# Reading an antibody interface with a MafI family protein

The target is a MafI family immunity protein from Nocardioides sp., or possibly one domain of it.

Target sequence: MNAYLLECVGFFEEVRGMVPAIDLADARSLLDHGEPAEGVSILAWVLAEQGITITNEMAAKVRRLTAELIDPQDLPAQFRV

Starting antibody Fv, heavy and light chains: VH: EVQLVQSGAEVKKPGESLNISCKASGYTFTDDLIAWVRQLPGKGLEWMGIIDPEYSETRYSPSFQGQVTISADKSISTAYLQWRSLKASDSAVYYCARRGSIYGSFDLWGRGTLVTVSS VL: QSVLTQPPSVSGAPGQRVTISCAGSSSNIGAGFSVYWYQQLPGTAPKLLIYGNNKRPSGVPDRFSGSKSGTSASLAITGLQAEDEADYYCQSLDKSRPRSSVFGTGTKVTVL

Co-folded model of the target and the binder:
């Protein structure tokens, strides 16, 4: 498992305890099937929808992990600069 | 032999209740989500909602929130779609579909349940 | 609720190429979400045709191919055959609340 994928999975595990399992299913499937950036983007939207307080560190991590595939304007406002 | 088997066609009158079923076999029912999809006569597919059978957690499309109830009984590997009071506009084919095993795709579909609501 | 827009119909002669567009928005395809395609033969349930934008499940011929660019996706059918006459739907995840799937409006493919 490459370092990038390990980091995306690590972020998934950070989120796992914060929201109901049904809201994580798509992100899990995407991480398991080679689409980690899409998976992380879904987690960001789940956190925003659930009203979870987003730290600056978490926002920066999400922006970095999704940068190659996701325009920052497609992230929730809490994760943008 | 992996399949979703749906209950048979229904002919109902407006105001009646209805509960249609979707029984899974050939895979572990609680491993994947079950969605319900409506197809009005001559129209396209509409996502209605989805259930996690392990925890009985549901999410609904805004168009269907409050209009139907999705539930599951994991002891018999069955999901349900239920109306309290049918309308003529509910006449459609209703599909159940498994979601989650390939990229969150709908990779397994029931054959559909035709519901006809007429006065 | 968001919808993915497809042409109502396309047609082609046997052996020809047809394409089906799927126009999304910034809330679905444009948010970086994968596109899926389903084939629905007359009188039958939908069947998964394409997943992950361009991947085929086992048993789907390689004359079916998918692509995604920007807020839109496309399904191509080459070497069109009579058996391809069906309705085709694109589908994507959507960031709308609650998190829901969005189906395309559907395209009927007619083989001339």
């Amino acid at each position: 498992m490459n370092a990038y994928l390990l980091e995306c999975v690590g972020f998934f595990e950070e989120v796992r305890g914060m929201v109901p399992a049904i809201d994580l299913a798509d992100a899990r499937s995407l991480l398991d099937h080679g689409e980690p950036a899409e998976g992380v983007s879904i987690l960001a939207w789940v956190l925003a929808e659930q009203g979870i307080t987003i730290t600056n560190e978490m926002a920066a991590k999400v922006r970095r992990l999704t940068a190659e595939l996701i325009d920052p304007q497609d992230l929730p406002a809490q994760f943008r600069v | 032999e992996v399949q979703l088997v749906q209950s048979g066609a229904e002919v109902k009158k407006p105001g009646e209740s209805l509960n249609i079923s979707c029984k899974a076999s050939g895979y572990t029912f609680t491993d994947d989500l079950i969605a319900w999809v409506r197809q009005l006569p001559g129209k396209g597919l509409e996502w209605m909602g989805i259930i996690d059978p392990e925890y009985s957690e549901t999410r609904y499309s805004p168009s269907f929130q409050g209009q139907v109830t999705i539930s599951a009984d994991k002891s018999i590997s069955t999901a349900y779609l239920q109306w309290r009071s049918l309308k003529a506009s509910d006449s459609a084919v209703y599909y159940c579909a498994r979601r989650g095993s390939i990229y969150g795709s709908f990779d397994l579909w029931g054959r559909g349940t035709l519901v006809t609501v007429s006065s | 609720q968001s919808v993915l827009t497809q042409p109502p119909s396309v047609s082609g002669a046997p052996g020809q190429r047809v394409t089906i567009s799927c126009a999304g928005s910034s809330s679905n395809i444009g948010a970086g979400f994968s596109v899926y395609w389903y084939q629905q033969l007359p009188g039958t349930a939908p069947k998964l045709l394409i997943y992950g934008n361009n991947k085929r499940p086992s048993g789907v011929p390689d004359r079916f191919s998918g692509s995604k660019s920007g807020t839109s996706a496309s399904l191509a059918i080459t070497g069109l055959q009579a058996e391809d006459e069906a309705d085709y739907y694109c589908q994507s995840l959507d960031k709308s609340r609650p998190r829901s799937s969005v189906f395309g409006t559907g395209t009927k493919v007619t083989v001339l």

The site is mostly helical, running from Pro20 to Gln50, with Leu69 and Ile70 alongside. It mixes nonpolar side chains, such as Ile22 and Trp45, with acidic ones, such as Asp23, Asp26 and Glu38.

Antibody residues are marked heavy or light and numbered sequentially along each chain; unmarked residues are the target's. All structures and binding outcomes here are computed predictions, not measurements.

## Light Arg99→Thr

Light Arg99, in CDR-L3, only grazes Asp23, Asp26 and Glu49. Would threonine be a step backward?

Result: No, a predicted step forward, and this becomes the best design so far. Threonine packs against Asp23, and heavy Leu33 gains contact with Ile22. A compact residue probably fits better than a long arginine that forms no steady salt bridge.

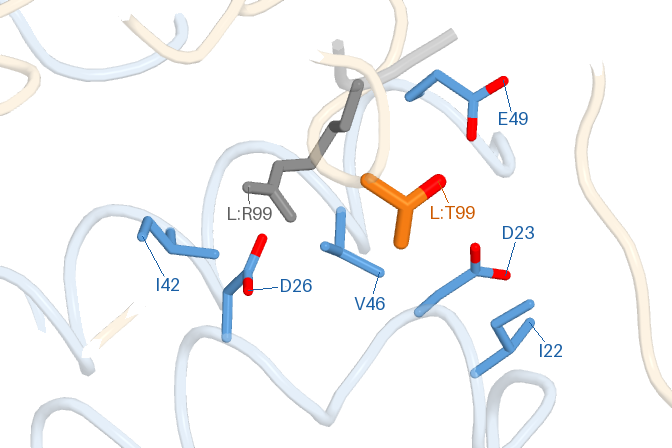
Light Arg99→Thr near Asp23, Asp26 and Glu49, with the old side chain gray, the new one orange and target residues blue. Here and below, any dashes link polar atoms that lie close in one sampled model; the text counts only contacts that most of the models share.

## Heavy Gly104→Arg

Heavy Gly104, in CDR-H3, brushes Asp26 and Ser29. Does the arginine mutant hold the target more tightly?

Result: Seemingly not; its predicted grip loosens. Arginine forms a salt bridge with Asp26, but heavy Gly100 loses its backbone hydrogen bond to Ser29 and heavy Leu33 leaves Ile22. So much bulk may displace the loop.

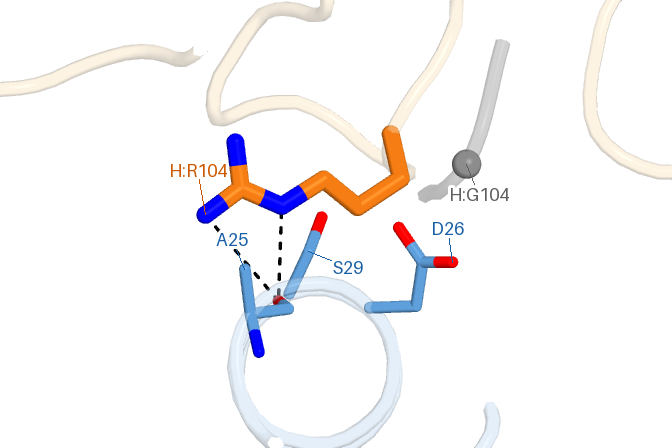
Heavy Gly104→Arg beside Ala25, Asp26 and Ser29.

## Light Ala31→Tyr

Light Ala31, in CDR-L1, makes marginal contact with Asp74. Does tyrosine improve or worsen binding?

Result: It greatly worsens predicted binding. The mutant has no reliable pose, so the cause is unclear.

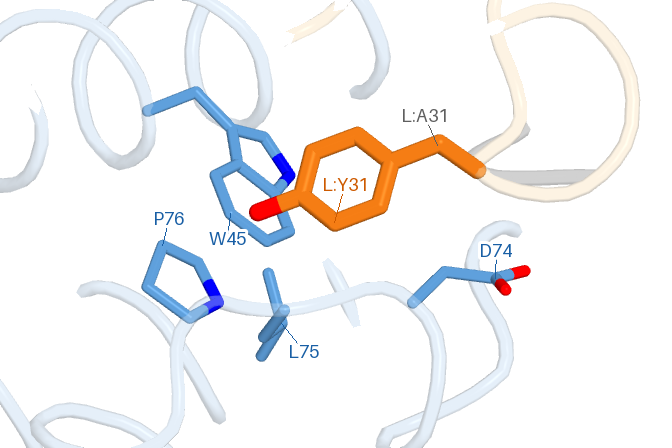
Light Ala31→Tyr laid onto the earlier design's pose, near Trp45, Asp74 and Pro76.

## Heavy Tyr103→Gly

Heavy Tyr103, in CDR-H3, packs against Leu30, His33 and Glu35, while its backbone hydrogen-bonds to Ser29. Would glycine set the binder back?

Result: No, it is a large predicted advance and is carried forward. The ring's packing disappears, but the Ser29 bond survives, and the backbones of heavy Ser101 and Ile102 now bond to Ser29 too. Light Thr99 trades packing on Asp23 for a hydrogen bond, while light Leu93 leaves Asp26. Flexible glycine probably lets the loop settle against the helix.

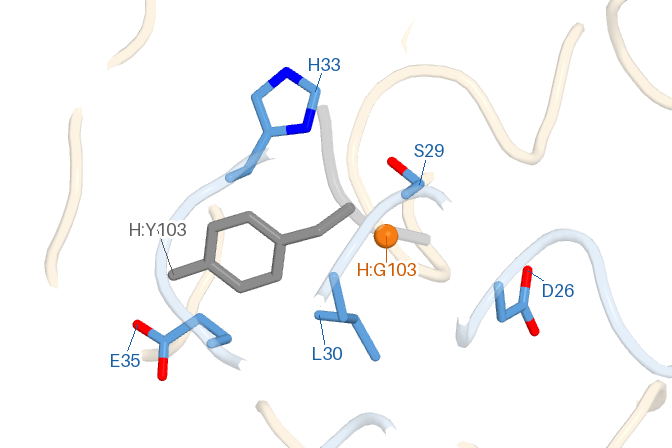
Heavy Tyr103→Gly near Ser29, Leu30, His33 and Glu35.

## Light Ser101→His

Light Ser101, in CDR-L3, has no lasting target contact. Does histidine tighten the hold?

Result: Apparently not; the modelled hold is far weaker. Histidine hydrogen-bonds to Asp26, but heavy Ser101 and Ile102 lose Ser29, and heavy Leu33 loses Ile22. The added ring may unseat the heavy chain.

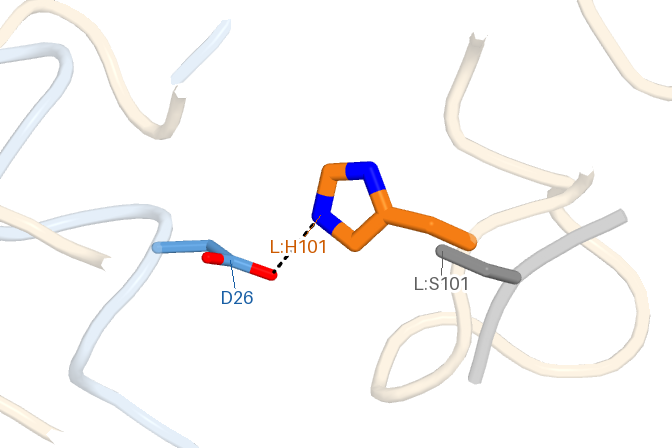
Light Ser101→His beside Asp26.

## Heavy Glu57→Trp

Heavy Glu57, in CDR-H2, packs against Ile22 and hydrogen-bonds to the backbone of Ala21 and Ile22. Can you tell whether tryptophan helps or hurts?

Result: It hurts predicted binding badly. The ring packs against Pro20 and Ile22, but the backbone bonds vanish, as does light Thr99's hydrogen bond to Asp23. A bulky ring may suit this polar stretch of backbone poorly.

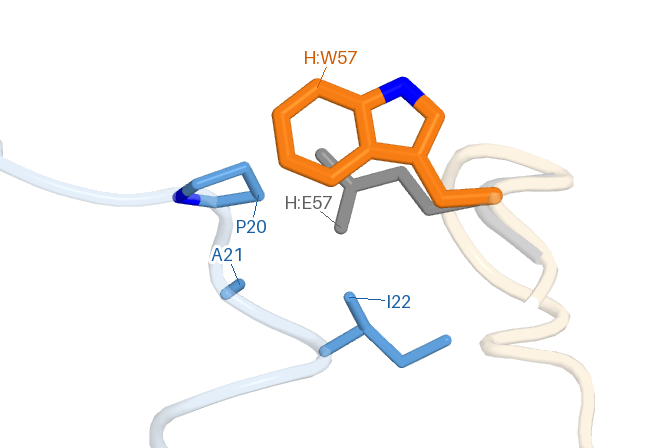
Heavy Glu57→Trp beside Pro20, Ala21 and Ile22.

## Light Ser96→Tyr

Light Ser96, in CDR-L3, just reaches Glu49. Would tyrosine be a step backward?

Result: No, the prediction is more like standing still. Tyrosine also only skims Glu49, suggesting a peripheral position. Serine stays.

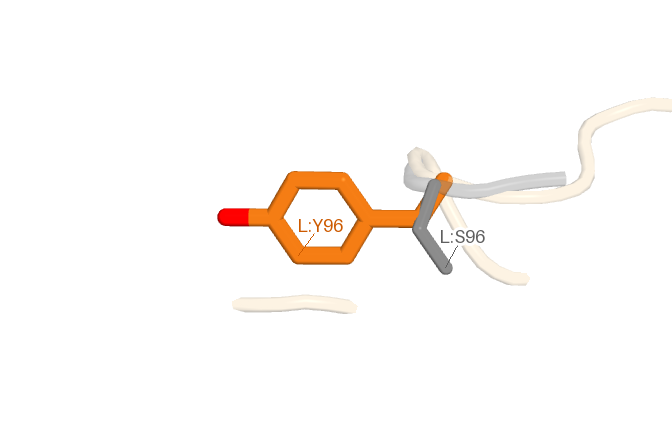
Light Ser96→Tyr, with no target residue close enough to draw.

## Heavy Glu57→Ile

Isoleucine replaces the glutamate that bonds to the Ala21 and Ile22 backbone. Does this mutant grip more tightly?

Result: Seemingly not; predicted binding falls sharply, with no dependable pose. A branched, nonpolar side chain may be a poor match for exposed backbone.

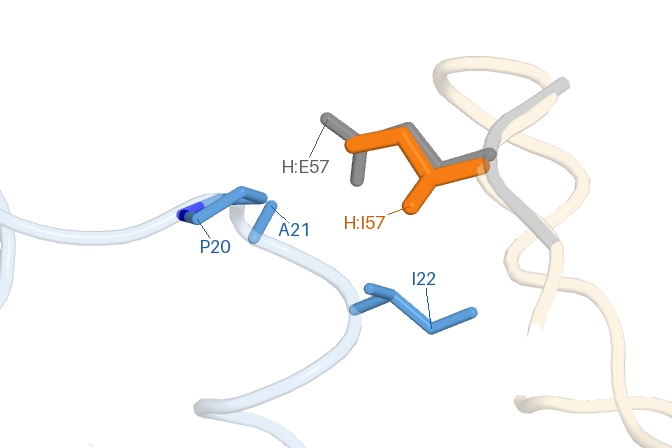
Heavy Glu57→Ile laid onto the earlier design's pose, near Pro20, Ala21 and Ile22.

## Heavy Glu57→Arg

This substitution reverses the charge facing Ala21 and Ile22. Does it improve or worsen binding?

Result: It makes predicted binding much worse. Arginine keeps only the Ile22 packing, and light Thr99 loses its hydrogen bond to Asp23. Arginine donates hydrogen bonds where glutamate accepts them, which may contribute.

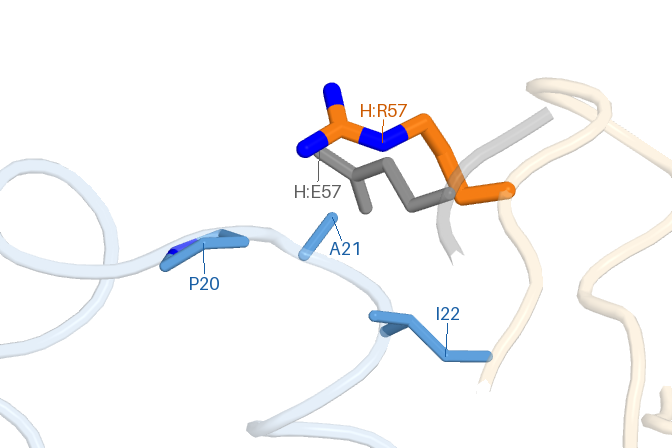
Heavy Glu57→Arg beside Pro20, Ala21 and Ile22.

## Heavy Glu57→His

A small polar ring takes glutamate's place against Ala21 and Ile22. Would that be a setback?

Result: No, predicted binding stays about level, and glutamate is retained. Histidine packs against Ile22 without bonding to the backbone, and heavy Ser101 and Ile102 lose Ser29. The contacts do not explain this tolerance, but it suggests that lost backbone bonds alone cannot account for the other declines here.

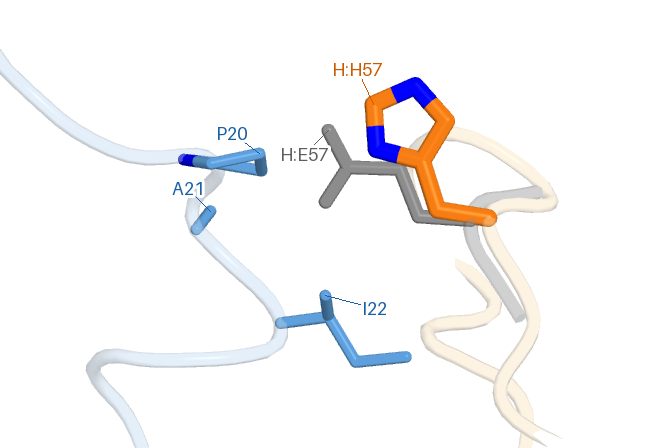
Heavy Glu57→His beside Pro20, Ala21 and Ile22.

## Heavy Glu57→Tyr

Now a larger ring replaces the glutamate bonded to Ala21 and Ile22. Does the mutant hold on more firmly?

Result: Seemingly not; its computed grip loosens. Like tryptophan, tyrosine packs against Pro20 and Ile22 without bonding to the backbone. Size may separate these rings from histidine.

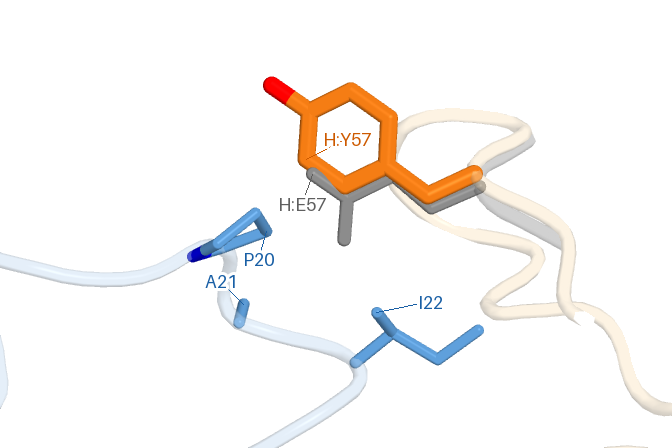
Heavy Glu57→Tyr beside Pro20, Ala21 and Ile22.

## Heavy Glu57→Asp + heavy Arg99→Ser + heavy Gly103→Gln

Heavy Glu57 bonds to Ala21 and Ile22, heavy Arg99 forms a salt bridge with Asp26, and heavy Gly103's backbone bonds to Ser29. Is the combination better or worse?

Result: Far worse in the prediction, with no trustworthy pose. Shorter reach, lost charge and reduced flexibility are all possible causes, and none can be singled out.

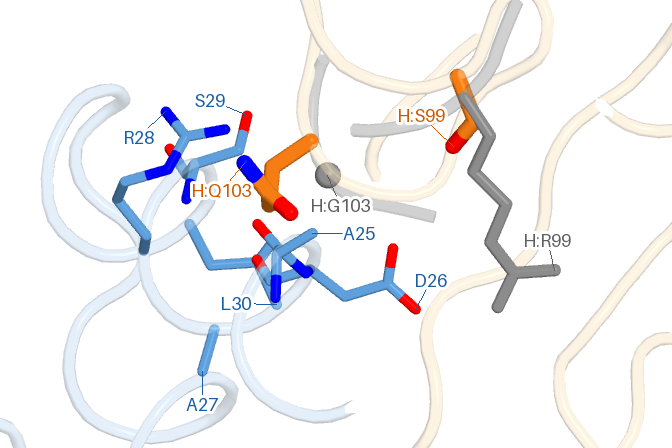
Heavy Gly103→Gln + heavy Arg99→Ser laid onto the earlier design's pose, near Asp26, Ser29 and Leu30.

## Heavy Asp31→Gln

Heavy Asp31, in CDR-H1, makes a backbone hydrogen bond to Arg28. Would glutamine lose ground?

Result: No, predicted binding hardly moves. Glutamine makes no steady contact, so that bond probably contributes little. Aspartate stays.

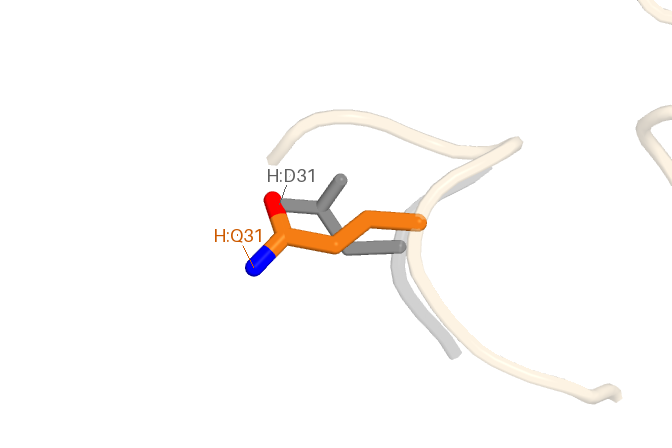
Heavy Asp31→Gln, with no target residue near enough to show.

## Heavy Ser101→Asp + light Ser34→Ala + light Tyr36→Ile

Heavy Ser101's backbone bonds to Ser29. In CDR-L1, light Ser34 bonds to Glu38 through backbone and side chain, and light Tyr36 grazes Leu30 and Glu38. Does this mutant bind more tightly?

Result: Seemingly not; the predicted grip is much looser. Heavy Asp101 engages His33 instead, both light positions lose contact, and heavy Ile102 leaves Ser29. Gains elsewhere, including a salt bridge from light Lys95 to Asp74, do not compensate. Losing the Ser29 and Glu38 bonds plausibly matters, though no substitution is isolated.

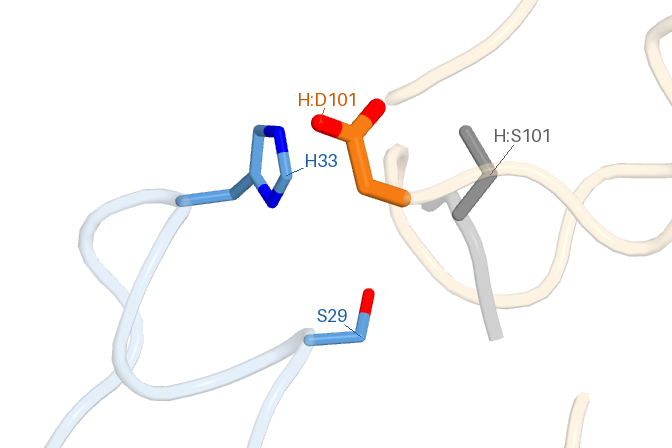
Heavy Ser101→Asp near Ser29 and His33.

## Heavy Asp52→Tyr + heavy Gly100→Ala + heavy Gly104→Ala

Heavy Asp52, in CDR-H2, packs against Ile22. Heavy Gly100's backbone bonds to Ser29, and heavy Gly104 brushes Asp26. Do these substitutions improve or worsen binding?

Result: They improve predicted binding and are all carried forward. Heavy Tyr52 covers Ala21 and Ile22, heavy Ala100 adds packing on Ala25 while keeping Ser29, and heavy Ala104 rests on Asp26. Heavy Ile50 and Glu57 also gain packing, although hydrogen bonds from heavy Ile102 and light Thr99 disappear. The ring likely suits this nonpolar patch, and methyl groups may fit where arginine was too large, but the credit belongs to the group.

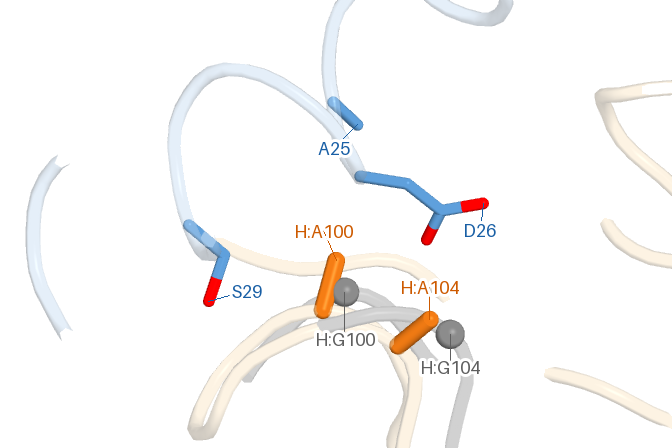
Heavy Gly100→Ala + heavy Gly104→Ala near Ala25, Asp26 and Ser29.

## Heavy Glu57→Tyr alongside heavy Tyr52

In the best design so far, heavy Glu57 packs against Pro20, Ala21 and Ile22 and keeps its bonds to the backbone. Would tyrosine now be a step backward?

Result: Yes, a large one in the prediction. It packs against Pro20 and Ile22 without those bonds, while heavy Ile50 loses Ile22 and heavy Ser101 loses Ser29. The more closely packed patch may leave even less room for a ring here.

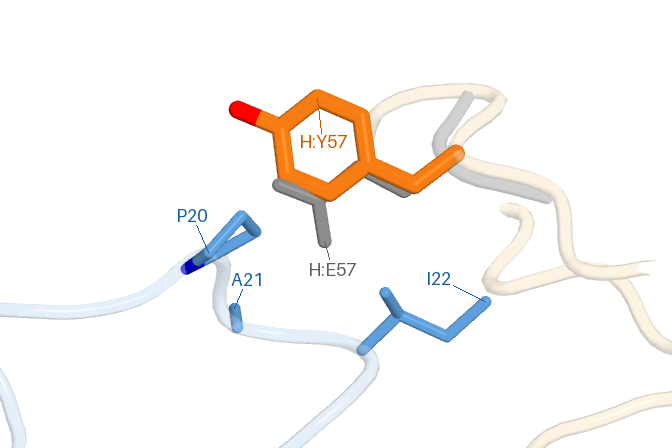
Heavy Glu57→Tyr beside Pro20, Ala21 and Ile22.

## The final design

The best design overall combines light Arg99→Thr + heavy Tyr103→Gly + heavy Asp52→Tyr + heavy Gly100→Ala + heavy Gly104→Ala. It is predicted to bind far better than the start, with a confidently modelled interface.

Final sequences: VH: EVQLVQSGAEVKKPGESLNISCKASGYTFTDDLIAWVRQLPGKGLEWMGIIYPEYSETRYSPSFQGQVTISADKSISTAYLQWRSLKASDSAVYYCARRASIGASFDLWGRGTLVTVSS VL: QSVLTQPPSVSGAPGQRVTISCAGSSSNIGAGFSVYWYQQLPGTAPKLLIYGNNKRPSGVPDRFSGSKSGTSASLAITGLQAEDEADYYCQSLDKSRPTSSVFGTGTKVTVL

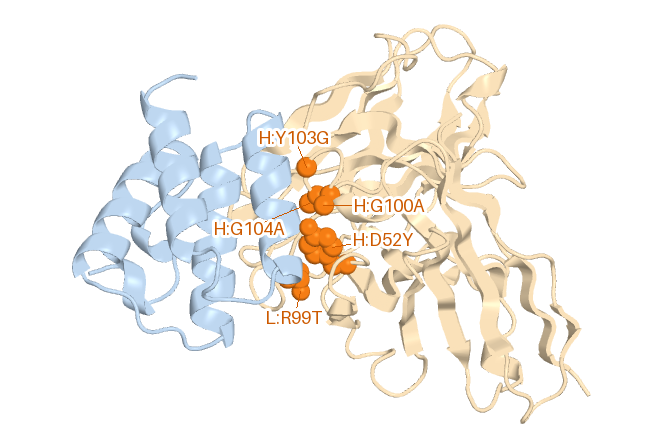
The whole final complex, with the target pale blue, the binder pale orange and side chains that differ from the start as orange spheres.

## What this target wants

The predictions favor nonpolar and aromatic packing around Ala21 and Ile22, supplied by heavy Leu33, Ile50, Tyr52 and Tyr55. Beside them, heavy Glu57 bonds to the target backbone; among its replacements, only histidine keeps pace.

They also favor small residues at heavy 100, 101, 103 and 104, apparently letting the CDR-H3 backbone reach Ser29, and compact threonine over arginine at light 99.

The final model pairs Asp23 with heavy Arg59, Asp26 with heavy Arg99, Glu35 with light Lys55, and Glu38 with light Ser34. Light Phe33 and Leu93 cover Ile42, while light Lys95 and Pro98 cover Trp45. None of these binder positions is tested alone.

The predictions argue against large rings, isoleucine or arginine at heavy 57, and against bulk at heavy 104, light 31 and light 101. A new bond to Asp26 appears to be a poor trade when it costs the fit at Ser29 and Ile22.